A two-helix minibinder on a Roseobacter lipocalin-like protein: reading an interface edit by edit

The target is a lipocalin/cytosolic fatty-acid binding domain-containing protein from Roseobacter. Proteins of this fold are typically barrels that hold small, greasy molecules. Both chains are numbered from their first residue.

Target sequence: MKRLARGLALFLLAACASESVPGFRDTSVPITATTRFSPQSFSGRWQVIAAYPSALFPSCAGQQWFADLDAEPAQLTVRCGSSGVYEVPVAVDARGVLQLESAELNRPARAFWVMWMDEEARTAVVGTPGGELGWILNRDRALRPDRLEAAREIMAFNGYDVTRLQRAEP

Starting binder sequence: NEELKKILKILLEMAKIVYEMMRIVQEQMEKNGGGSSEELQKIYQILQEMYFILAVMINKVASMIANN

Structure prediction before any mutation:
Amino acid sequence: MKRLARGLALFLLAACASESVPGFRDTSVPITATTRFSPQSFSGRWQVIAAYPSALFPSCAGQQWFADLDAEPAQLTVRCGSSGVYEVPVAVDARGVLQLESAELNRPARAFWVMWMDEEARTAVVGTPGGELGWILNRDRALRPDRLEAAREIMAFNGYDVTRLQRAEP
Amino acid sequence: NEELKKILKILLEMAKIVYEMMRIVQEQMEKNGGGSSEELQKIYQILQEMYFILAVMINKVASMIANN
Repeated sequence: MKRLARGLALFLLAACASESVPGFRDTSVPITATTRFSPQSFSGRWQVIAAYPSALFPSCAGQQWFADLDAEPAQLTVRCGSSGVYEVPVAVDARGVLQLESAELNRPARAFWVMWMDEEARTAVVGTPGGELGWILNRDRALRPDRLEAAREIMAFNGYDVTRLQRAEP
Repeated sequence: NEELKKILKILLEMAKIVYEMMRIVQEQMEKNGGGSSEELQKIYQILQEMYFILAVMINKVASMIANN
């Protein structure tokens, strides 16, 4: 009787404990930032090539980012085709972490880590410590398959589940 | 480009090993509340430095693949 009752309680507790806040990365893996970051190199227009689906940040076909990190204050602008514009001030550090000044995001989701950017600053991979968000960005809408593969490897290295990454619609 | 992909795979495997060592040391530090924790902290710091170096190398090799 007692052993069966304890067994049922443990099963019920395990079922409740299995529900967690959605995330796309294994947070036990350290998140890393590129050592090649500069405000100038990240500034400009980015096409969203791939993204994790999340309600925490604008998601749309043809999404573009415009970073103006030389401005004071530094700004990140997100356009969703004809849908609208989301503009937020950011604080930038030398590690390539963009701290968004948005009350709508919790603290882990407000830290955008530039985890990788190629030497020509044409492709970038951005994530959050909690794994709630993640993107592959490119200056052009077209991205070479080998560049995409390298970007996906960086996502995986930082603990992301790349099987859940979705190609963005143009 | 095949050679760069092989190098990347090796670096990722090395990073996985260093990561697993970090987990083991961290678990040991959590078991130890006293005396030996200073030594484990030093070991953990060395492993973190190794992981960072591997991350830099992985990022560089990924950039080389992207630029070929």

The site on the target combines several surfaces. Its helices offer D146, R147, A150, E153, I154 and F157, its strands offer M115, W116 and M117, and nearby loops add residues between S28 and R36 on one side and D118 to E120 and R144 on the other. It is therefore a mixed surface: greasy and aromatic around F157, I154 and W116, acidic at D118, E119 and E120, and basic at R144 and R147.

The binder lays two helices across it. On helix 1, L8 rests against the target's E153, L12 against F157, and Y19 hydrogen-bonds to S28 while touching V29 and P30. On helix 2, Y51, A55 and I58 all meet the target's F157. Further along, N59, A62, S63 and A66 gather around W116, and A66 and N68 make backbone hydrogen bonds at the arginines.

The structures and the effects on binding described here are all computed, and though they are likely, none has been verified by measurement. Each mutant below is compared with the working design, meaning the best one so far.

1. Here V56K is examined. Predicted binding to the target is essentially unaffected by it, so the working design keeps V56. This helix 2 residue only grazes the target's T35. The lysine lies more fully against T35, and the binder's F52 now reaches the target's T32. A plausible reading is that the edge of the site has room for a long side chain but gains little from it.

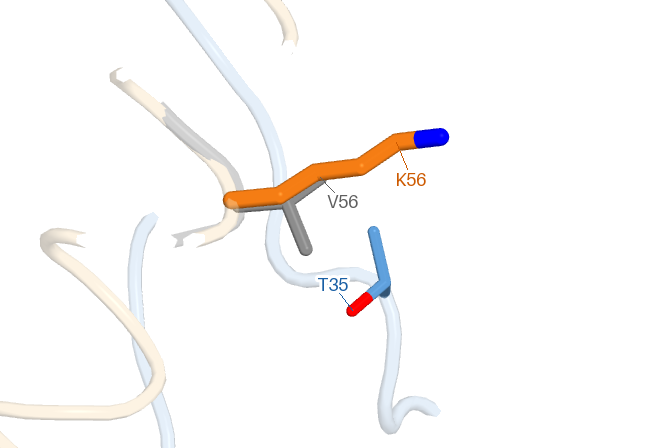
Close-up of V56K beside the target's T35, with the old side chain in gray, the new one in orange and the target's residues in blue. Throughout, dashed lines are the polar contacts of just the one model drawn; the text follows the consensus of the predictions, so the two can differ.

2. Taken alone, the A55E variant may well bind the target far less tightly than the working design, by this prediction, and it is set aside. A55 sits in the middle of helix 2, where its small side chain fits against the target's T32 and F157. With glutamate there, the model no longer places the binder with confidence, so there are no new contacts to read. The likely problem is a larger, charged group where a small, greasy one had been resting on an aromatic ring.

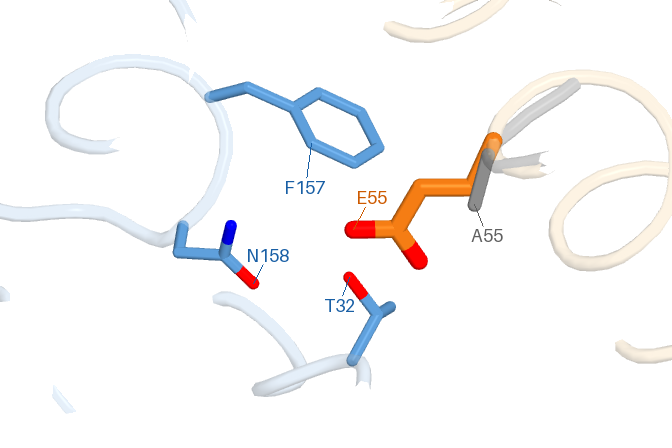
Close-up of A55E near the target's T32, F157 and N158, with the variant laid onto the earlier design's pose.

3. If L12Q + Y19F + N59E + N67D is tested, it should come out far behind the working design, which stays as it was. Before the edits, the binder's L12 lies on the target's F157, Y19 hydrogen-bonds to S28 and touches V29 and P30, N59 meets W116 through both packing and a backbone hydrogen bond, and N67 lightly brushes D118, E119, E120 and R147. Afterward the predicted pose is too uncertain to interpret. L12Q puts a polar side chain where a greasy one had met an aromatic ring, which may contribute, but the mutant cannot say which edit does the damage.

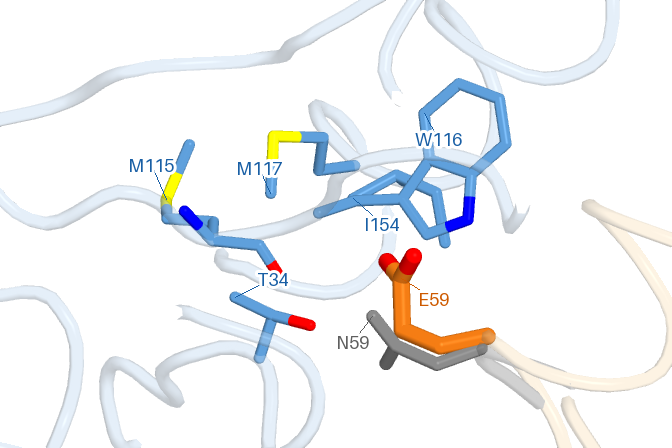
Close-up of N59E near the target's T34, M115, W116, M117 and I154, with the variant laid onto the earlier design's pose.

4. Given K5N + M22L + A66Y + N68P, the variant is expected to fall far short of the working design in binding the target, and none of the edits is kept. The binder's K5 and M22 make only glancing contact, with the target's E149 and P30 respectively. A66 and N68 are more involved: A66 lies against W116 and R147 and makes backbone hydrogen bonds to R144 and R147, while N68 makes one to R144. The model finds no reliable placement for the mutant. Tyrosine is much bulkier than alanine, so crowding at position 66 is a reasonable suspicion, though not one this combination can isolate.

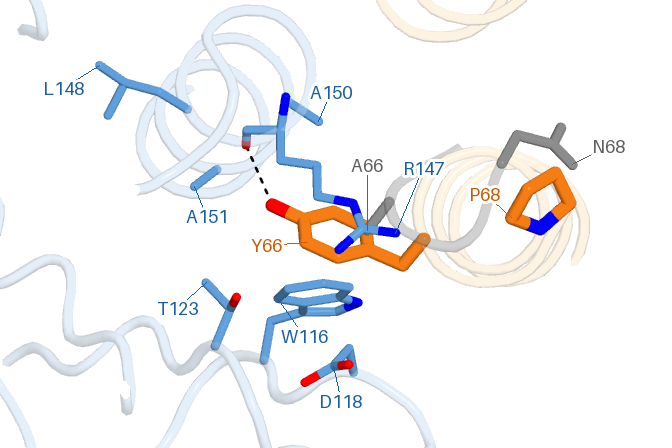
Close-up of A66Y and N68P near the target's W116, D118, T123, R147, L148, A150 and A151.

5. The I58W + A62W + S63K + N67E substitution is predicted to reduce affinity for the target greatly, and the working design is unchanged. Its I58 rests on the target's F157, A62 nestles against W116 and I154, S63 hydrogen-bonds to W116, and N67 skims the acidic loop and R147. No trustworthy arrangement emerges once all four are replaced. Two tryptophans and a lysine add a great deal of bulk to helix 2, which probably no longer fits closely, but the blame cannot be divided among them.

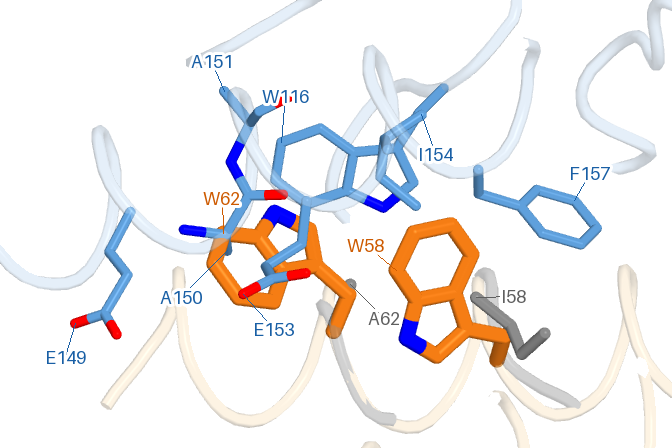
Close-up of I58W and A62W near the target's W116, E149, A150, A151, E153, I154 and F157, with the variant laid onto the earlier design's pose.

6. Quality check passed for mutant Y19F + Y51R + N59D + A66V; predicted affinity flag: down, and by a wide margin. The working design carries on without these edits. In it, the binder's Y19 bonds to the target's S28, Y51 covers P30 and F157, N59 holds W116, and A66 touches W116 and bonds to the arginines. The mutant's pose cannot be relied on, so the fate of each contact is unknown. Y51R puts a positive charge where an aromatic ring had met greasy surface, a likely but unproven contributor.

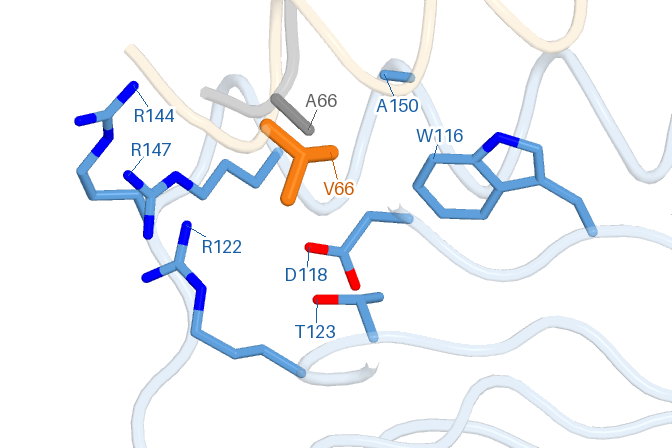
Close-up of A66V near the target's W116, D118, R122, T123, R144, R147 and A150.

7. Here S63Y is examined. Predicted binding to the target is strongly diminished by it, and S63 remains. This residue sits on helix 2 and hydrogen-bonds to the target's W116. With tyrosine in its place the model loses confidence in how the binder docks. Since this is a single edit, the loss belongs to position 63. Tyrosine keeps a hydroxyl group but is far larger than serine, so size is the likelier fault.

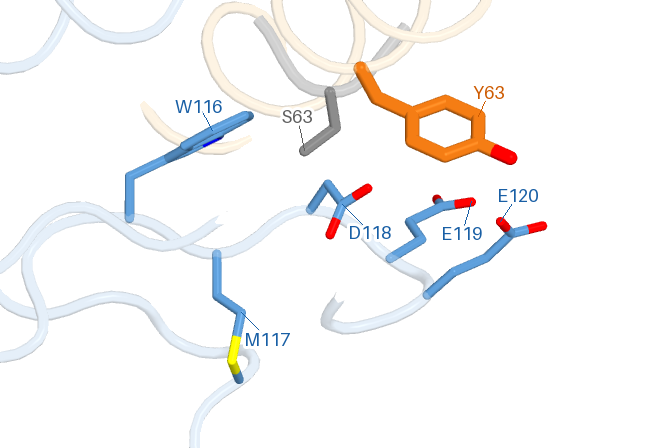
Close-up of S63Y near the target's W116, M117, D118, E119 and E120.

8. Taken alone, the A66Q variant may well bind the target far less tightly than the working design, according to the model, so A66 stays. The alanine lies near the end of helix 2, touching the target's W116 and R147, with backbone hydrogen bonds to R144 and R147. Glutamine leaves no dependable pose to compare. It is uncharged, so charge repulsion is not needed to explain the drop; its longer side chain probably does not fit where alanine sat.

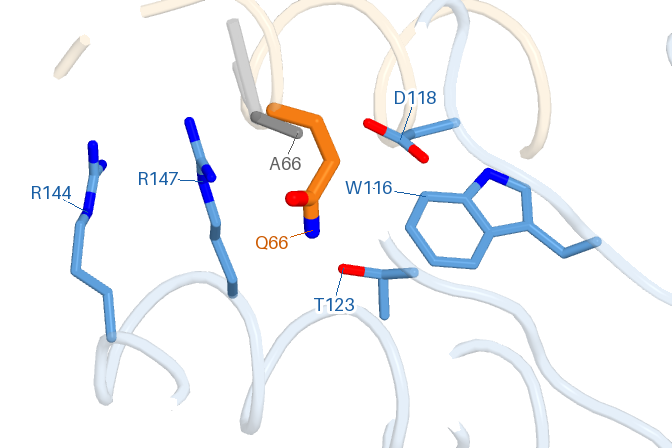
Close-up of A66Q near the target's W116, D118, T123, R144 and R147.

9. If N68E is tested, it should come out about level with the working design, and N68 is retained. The last residue of the binder makes a backbone hydrogen bond to the target's R144, and the glutamate makes the same one. That contact does not depend on the side chain, which probably explains why the exchange matters so little.

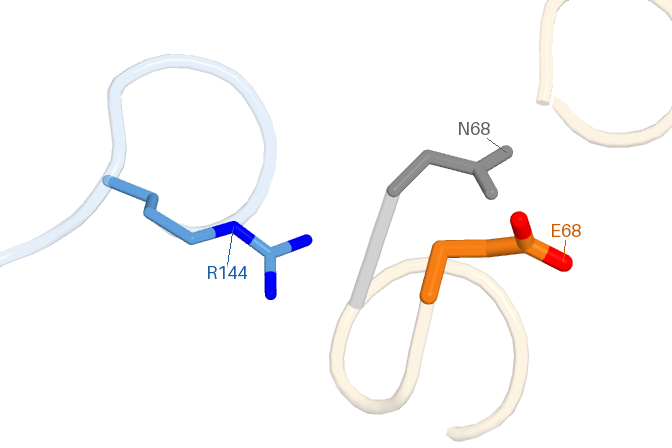
Close-up of N68E beside the target's R144.

10. Given Y19H, the variant is expected to surpass the working design in binding the target, and Y19H is carried forward. Tyrosine 19, on helix 1, hydrogen-bonds to the target's S28 and lies against V29 and P30. Histidine bonds instead to the backbone of S28 and keeps V29, while P30 drops out of its contacts. Histidine is a smaller, more polar ring, which may suit this loop better, but the contacts show an exchange rather than a clear gain and do not fully explain the improvement.

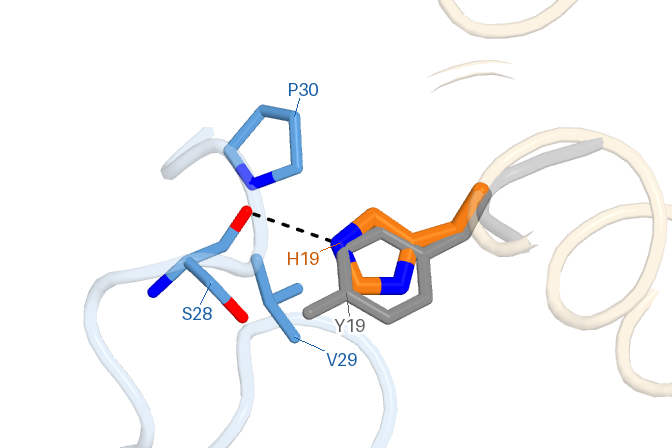
Close-up of Y19H near the target's S28, V29 and P30, with the old binder laid onto the new pose.

11. The L8N + M29I + S63F + A66E substitution is predicted to reduce affinity for the target severely, so the working design remains the one with H19. There, the binder's L8 lies on the target's E153, M29 has no lasting contact, S63 bonds to W116 and touches D118, and A66 holds W116, R144 and R147. No credible pose survives the edits. Phenylalanine cannot replace serine's side-chain hydrogen bond and is much larger, a likely handicap at position 63, though the shares of the other edits stay unknown.

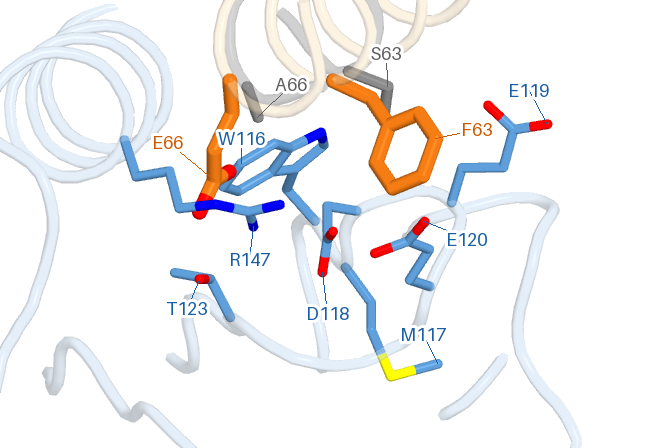
Close-up of A66E and S63F near the target's W116, M117, D118, E119, E120, T123 and R147, with the variant laid onto the earlier design's pose.

12. Quality check passed for mutant L8F + I17T + M50I + N67D; predicted affinity flag: up. All four edits join the working design. The binder's F8 rests on the target's E153 as L8 did, and positions 17 and 50 have no steady contact with the target before or after. At position 67, asparagine's hydrogen bond to E119 gives way to an aspartate close to D118 and E120, where like charges should repel. That change looks unfavorable by itself, so the contacts leave the gain unexplained, and no single edit can claim it.

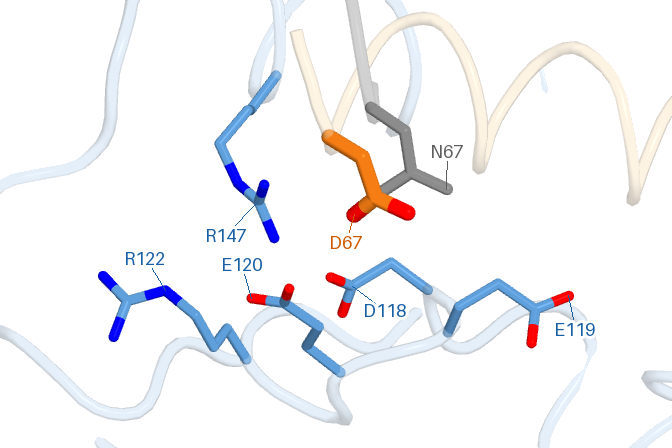
Close-up of N67D near the target's D118, E119, E120, R122 and R147.

13. Here A15M is examined. Predicted binding to the target is greatly diminished by it, and A15 is kept. This helix 1 alanine sits against the target's F157. Methionine is also greasy, yet the model cannot settle the mutant into a convincing pose. Polarity is therefore an unlikely cause; the extra length probably crowds a close approach between helix and ring.

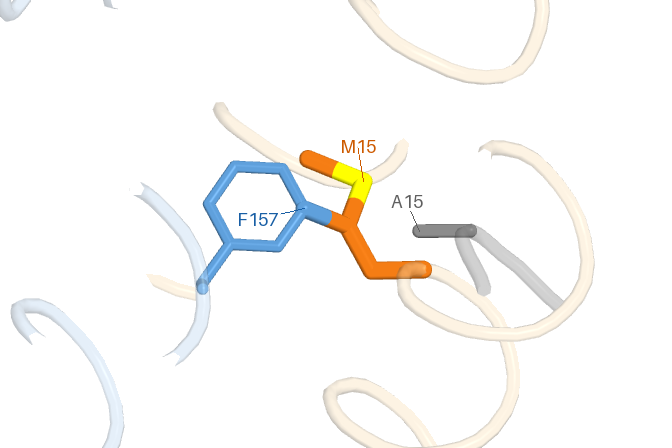
Close-up of A15M beside the target's F157.

14. Taken together, F8L + M29I + K42E + S63A may well bind the target less tightly than the working design, in the model's estimate, and all four are dropped. The binder's L8 meets the target's E153 just as F8 did, and positions 29 and 42 lack steady target contacts throughout. At position 63, the hydrogen bond to W116 disappears and alanine merely lies against W116 and D118, while D67 gains a hydrogen bond to the backbone of E119. The lost bond is a candidate cause, but this mutant alone does not isolate it.

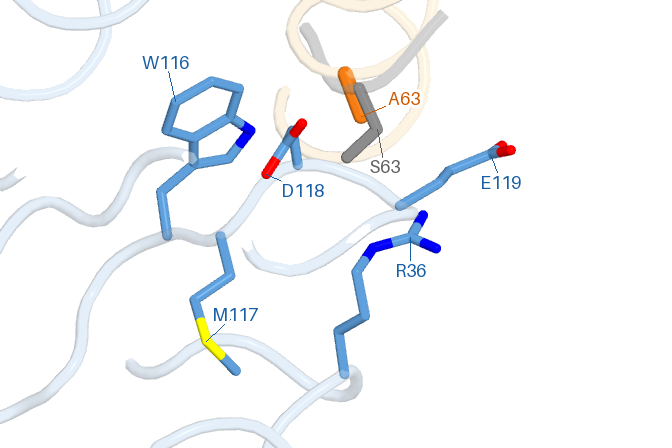
Close-up of S63A near the target's R36, W116, M117, D118 and E119.

15. If S63A is tested, it should come out behind the working design, so serine stays. Now the edit stands by itself. Serine's hydrogen bond to the target's W116 is gone, and alanine has only slight contact with W116, D118 and E119. Alanine is small enough to fit but has no polar group, so the missing bond is the likely reason. In the model, this edit is enough to produce a loss without the other changes in mutant 14.

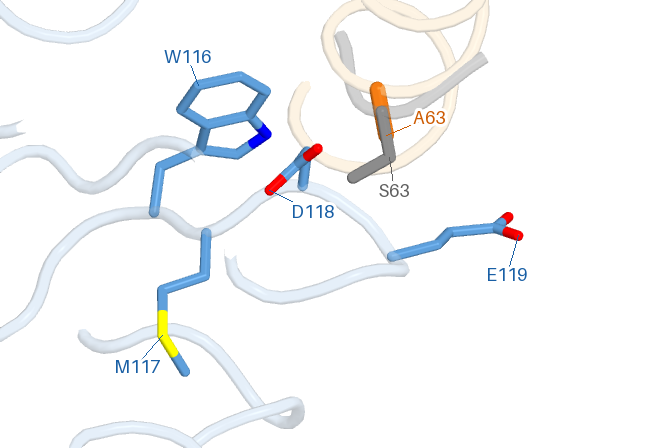
Close-up of S63A near the target's W116, M117, D118 and E119.

16. Given N59H, the variant is expected to roughly equal the working design in binding the target, and N59 is kept. The asparagine touches the target's W116 and makes a backbone hydrogen bond to it. Histidine preserves both and adds a hydrogen bond to T32, but the binder's A55 loses its own contact with T32. The gain and the loss may simply offset each other.

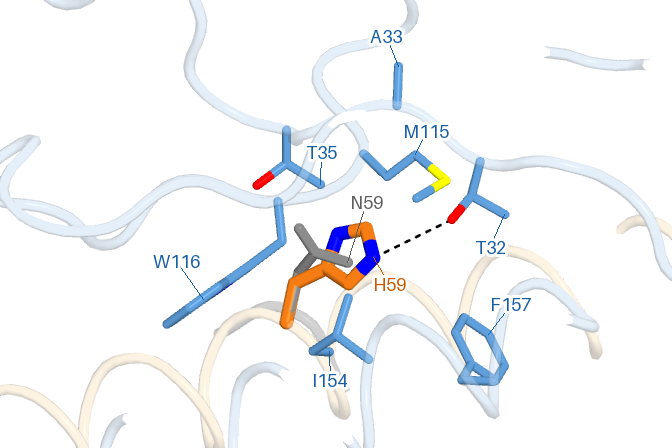
Close-up of N59H near the target's T32, A33, T35, M115, W116, I154 and F157.

17. The M22L + Y51I + S63V + A66W substitution is predicted to reduce affinity for the target drastically, and the working design is untouched. In that design, the binder's M22 brushes the target's P30, Y51 covers P30 and F157, S63 bonds to W116, and A66 meets W116, R144 and R147. The mutant has no pose worth interpreting. Tryptophan at 66 is a very large replacement for alanine, and valine at 63 cannot hydrogen-bond through its side chain, so either may hurt, but the effects are not separated.

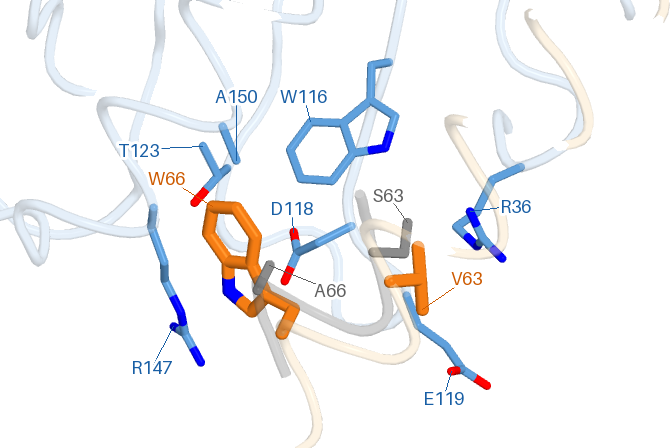
Close-up of A66W and S63V near the target's R36, W116, D118, E119, T123, R147 and A150.

18. Quality check passed for mutant Y51H + A62G + I65Y + A66P; predicted affinity flag: down. None of the edits is adopted. This time the pose can be read. The binder's H51 keeps the target's P30 and F157 and adds T32 and a hydrogen bond to the backbone of P30. Y44 and M22 also gain contacts, with S28 and P30 respectively. Against that, G62 only skims W116, Y65 trades a backbone hydrogen bond to R144 for contact with A150, P66 loses its steady contacts altogether, and L12 leaves F157. H19 swaps its bond to S28 for contact with F157. The weakened grip around W116 and the arginines probably outweighs the gains near P30, though no one edit is singled out.

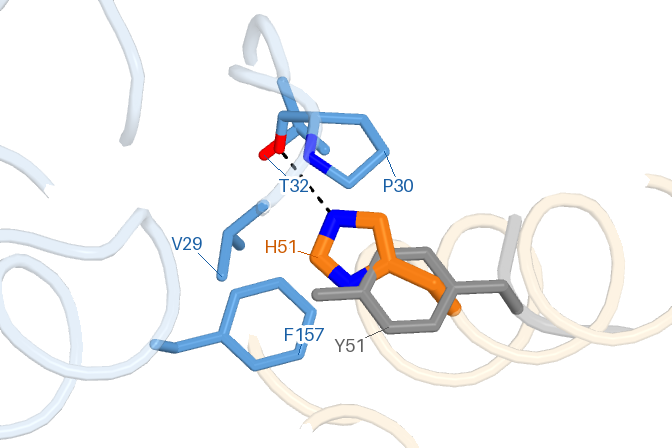
Close-up of Y51H near the target's V29, P30, T32 and F157.

19. Here D67R is examined. Predicted binding to the target is practically unaffected by it, and D67 stays. The aspartate sits close to the target's D118 and E120, a like-charge pairing. Arginine removes that pairing but only lightly touches E119, R144 and R147, while the binder's S63 comes to rest on E119. The new positive charge has both acidic and basic neighbors, which may be why reversing the charge brings no clear benefit.

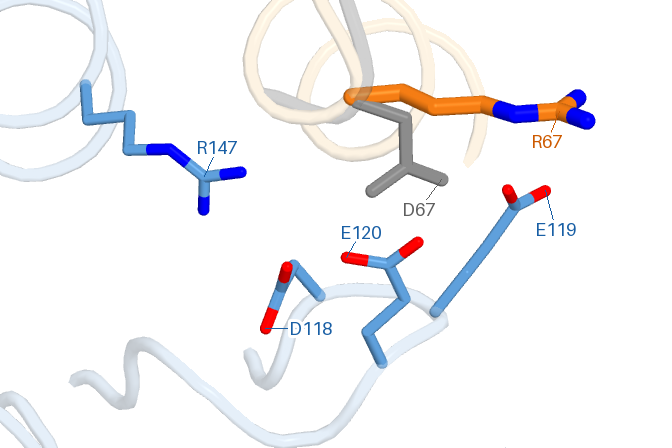
Close-up of D67R near the target's D118, E119, E120 and R147.

The best design overall is thus the one that carries Y19H together with L8F, I17T, M50I and N67D. It is predicted to bind far better than the starting binder.

Final binder sequence: NEELKKIFKILLEMAKTVHEMMRIVQEQMEKNGGGSSEELQKIYQILQEIYFILAVMINKVASMIADN

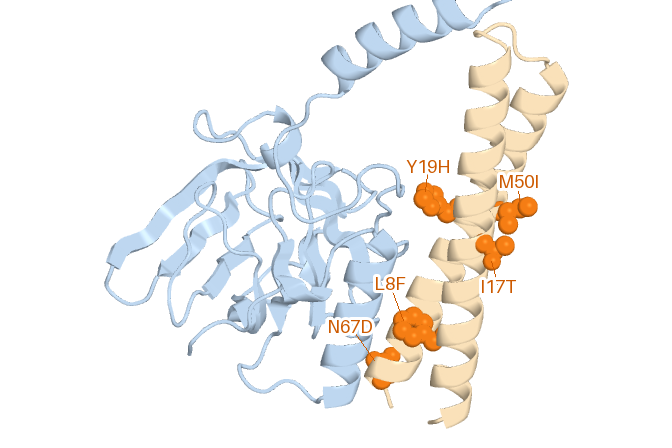
The whole final complex, with the target in pale blue, the binder in pale orange and the side chains that differ from the start shown as orange spheres.

What does this target want from a binder? Around its F157, the predictions favor close, greasy packing from both helices. Binder positions 15 and 55 should stay small: A15M and A55E each fail alone. L12, Y51 and I58 also serve this patch, but their replacements were tried only in combinations, so the case for keeping them is weaker. Histidine at 51 can at least hold the same neighbors.

Around the target's W116 and its arginines, the predictions favor a slim helix 2. Alanine at 66 is the safest choice. Glutamine fails there by itself, and every mixture with another residue at 66 also loses. Position 63 wants a side chain both small and able to hydrogen-bond: alanine loses the bond, and tyrosine is probably too large. A62 appears to belong to the same close fit, on less direct evidence. At 59, asparagine and histidine are about equally good, while acidic replacements appear only in losing mixtures.

At the target's S28 loop, histidine at binder position 19 is favored over tyrosine. Beside the acidic loop, position 67 is forgiving, with aspartate and arginine nearly equal, so charge matching there is no sure route to improvement. Positions 56 and 68 tolerate the changes tried alone. Phenylalanine at 8, threonine at 17 and isoleucine at 50 belong to a favorable set, but their separate worth is unknown.

Above all, the predictions advise against adding bulk where alanine or serine meets the target closely, against placing charge on F157, and against giving up the hydrogen bond from S63 to W116.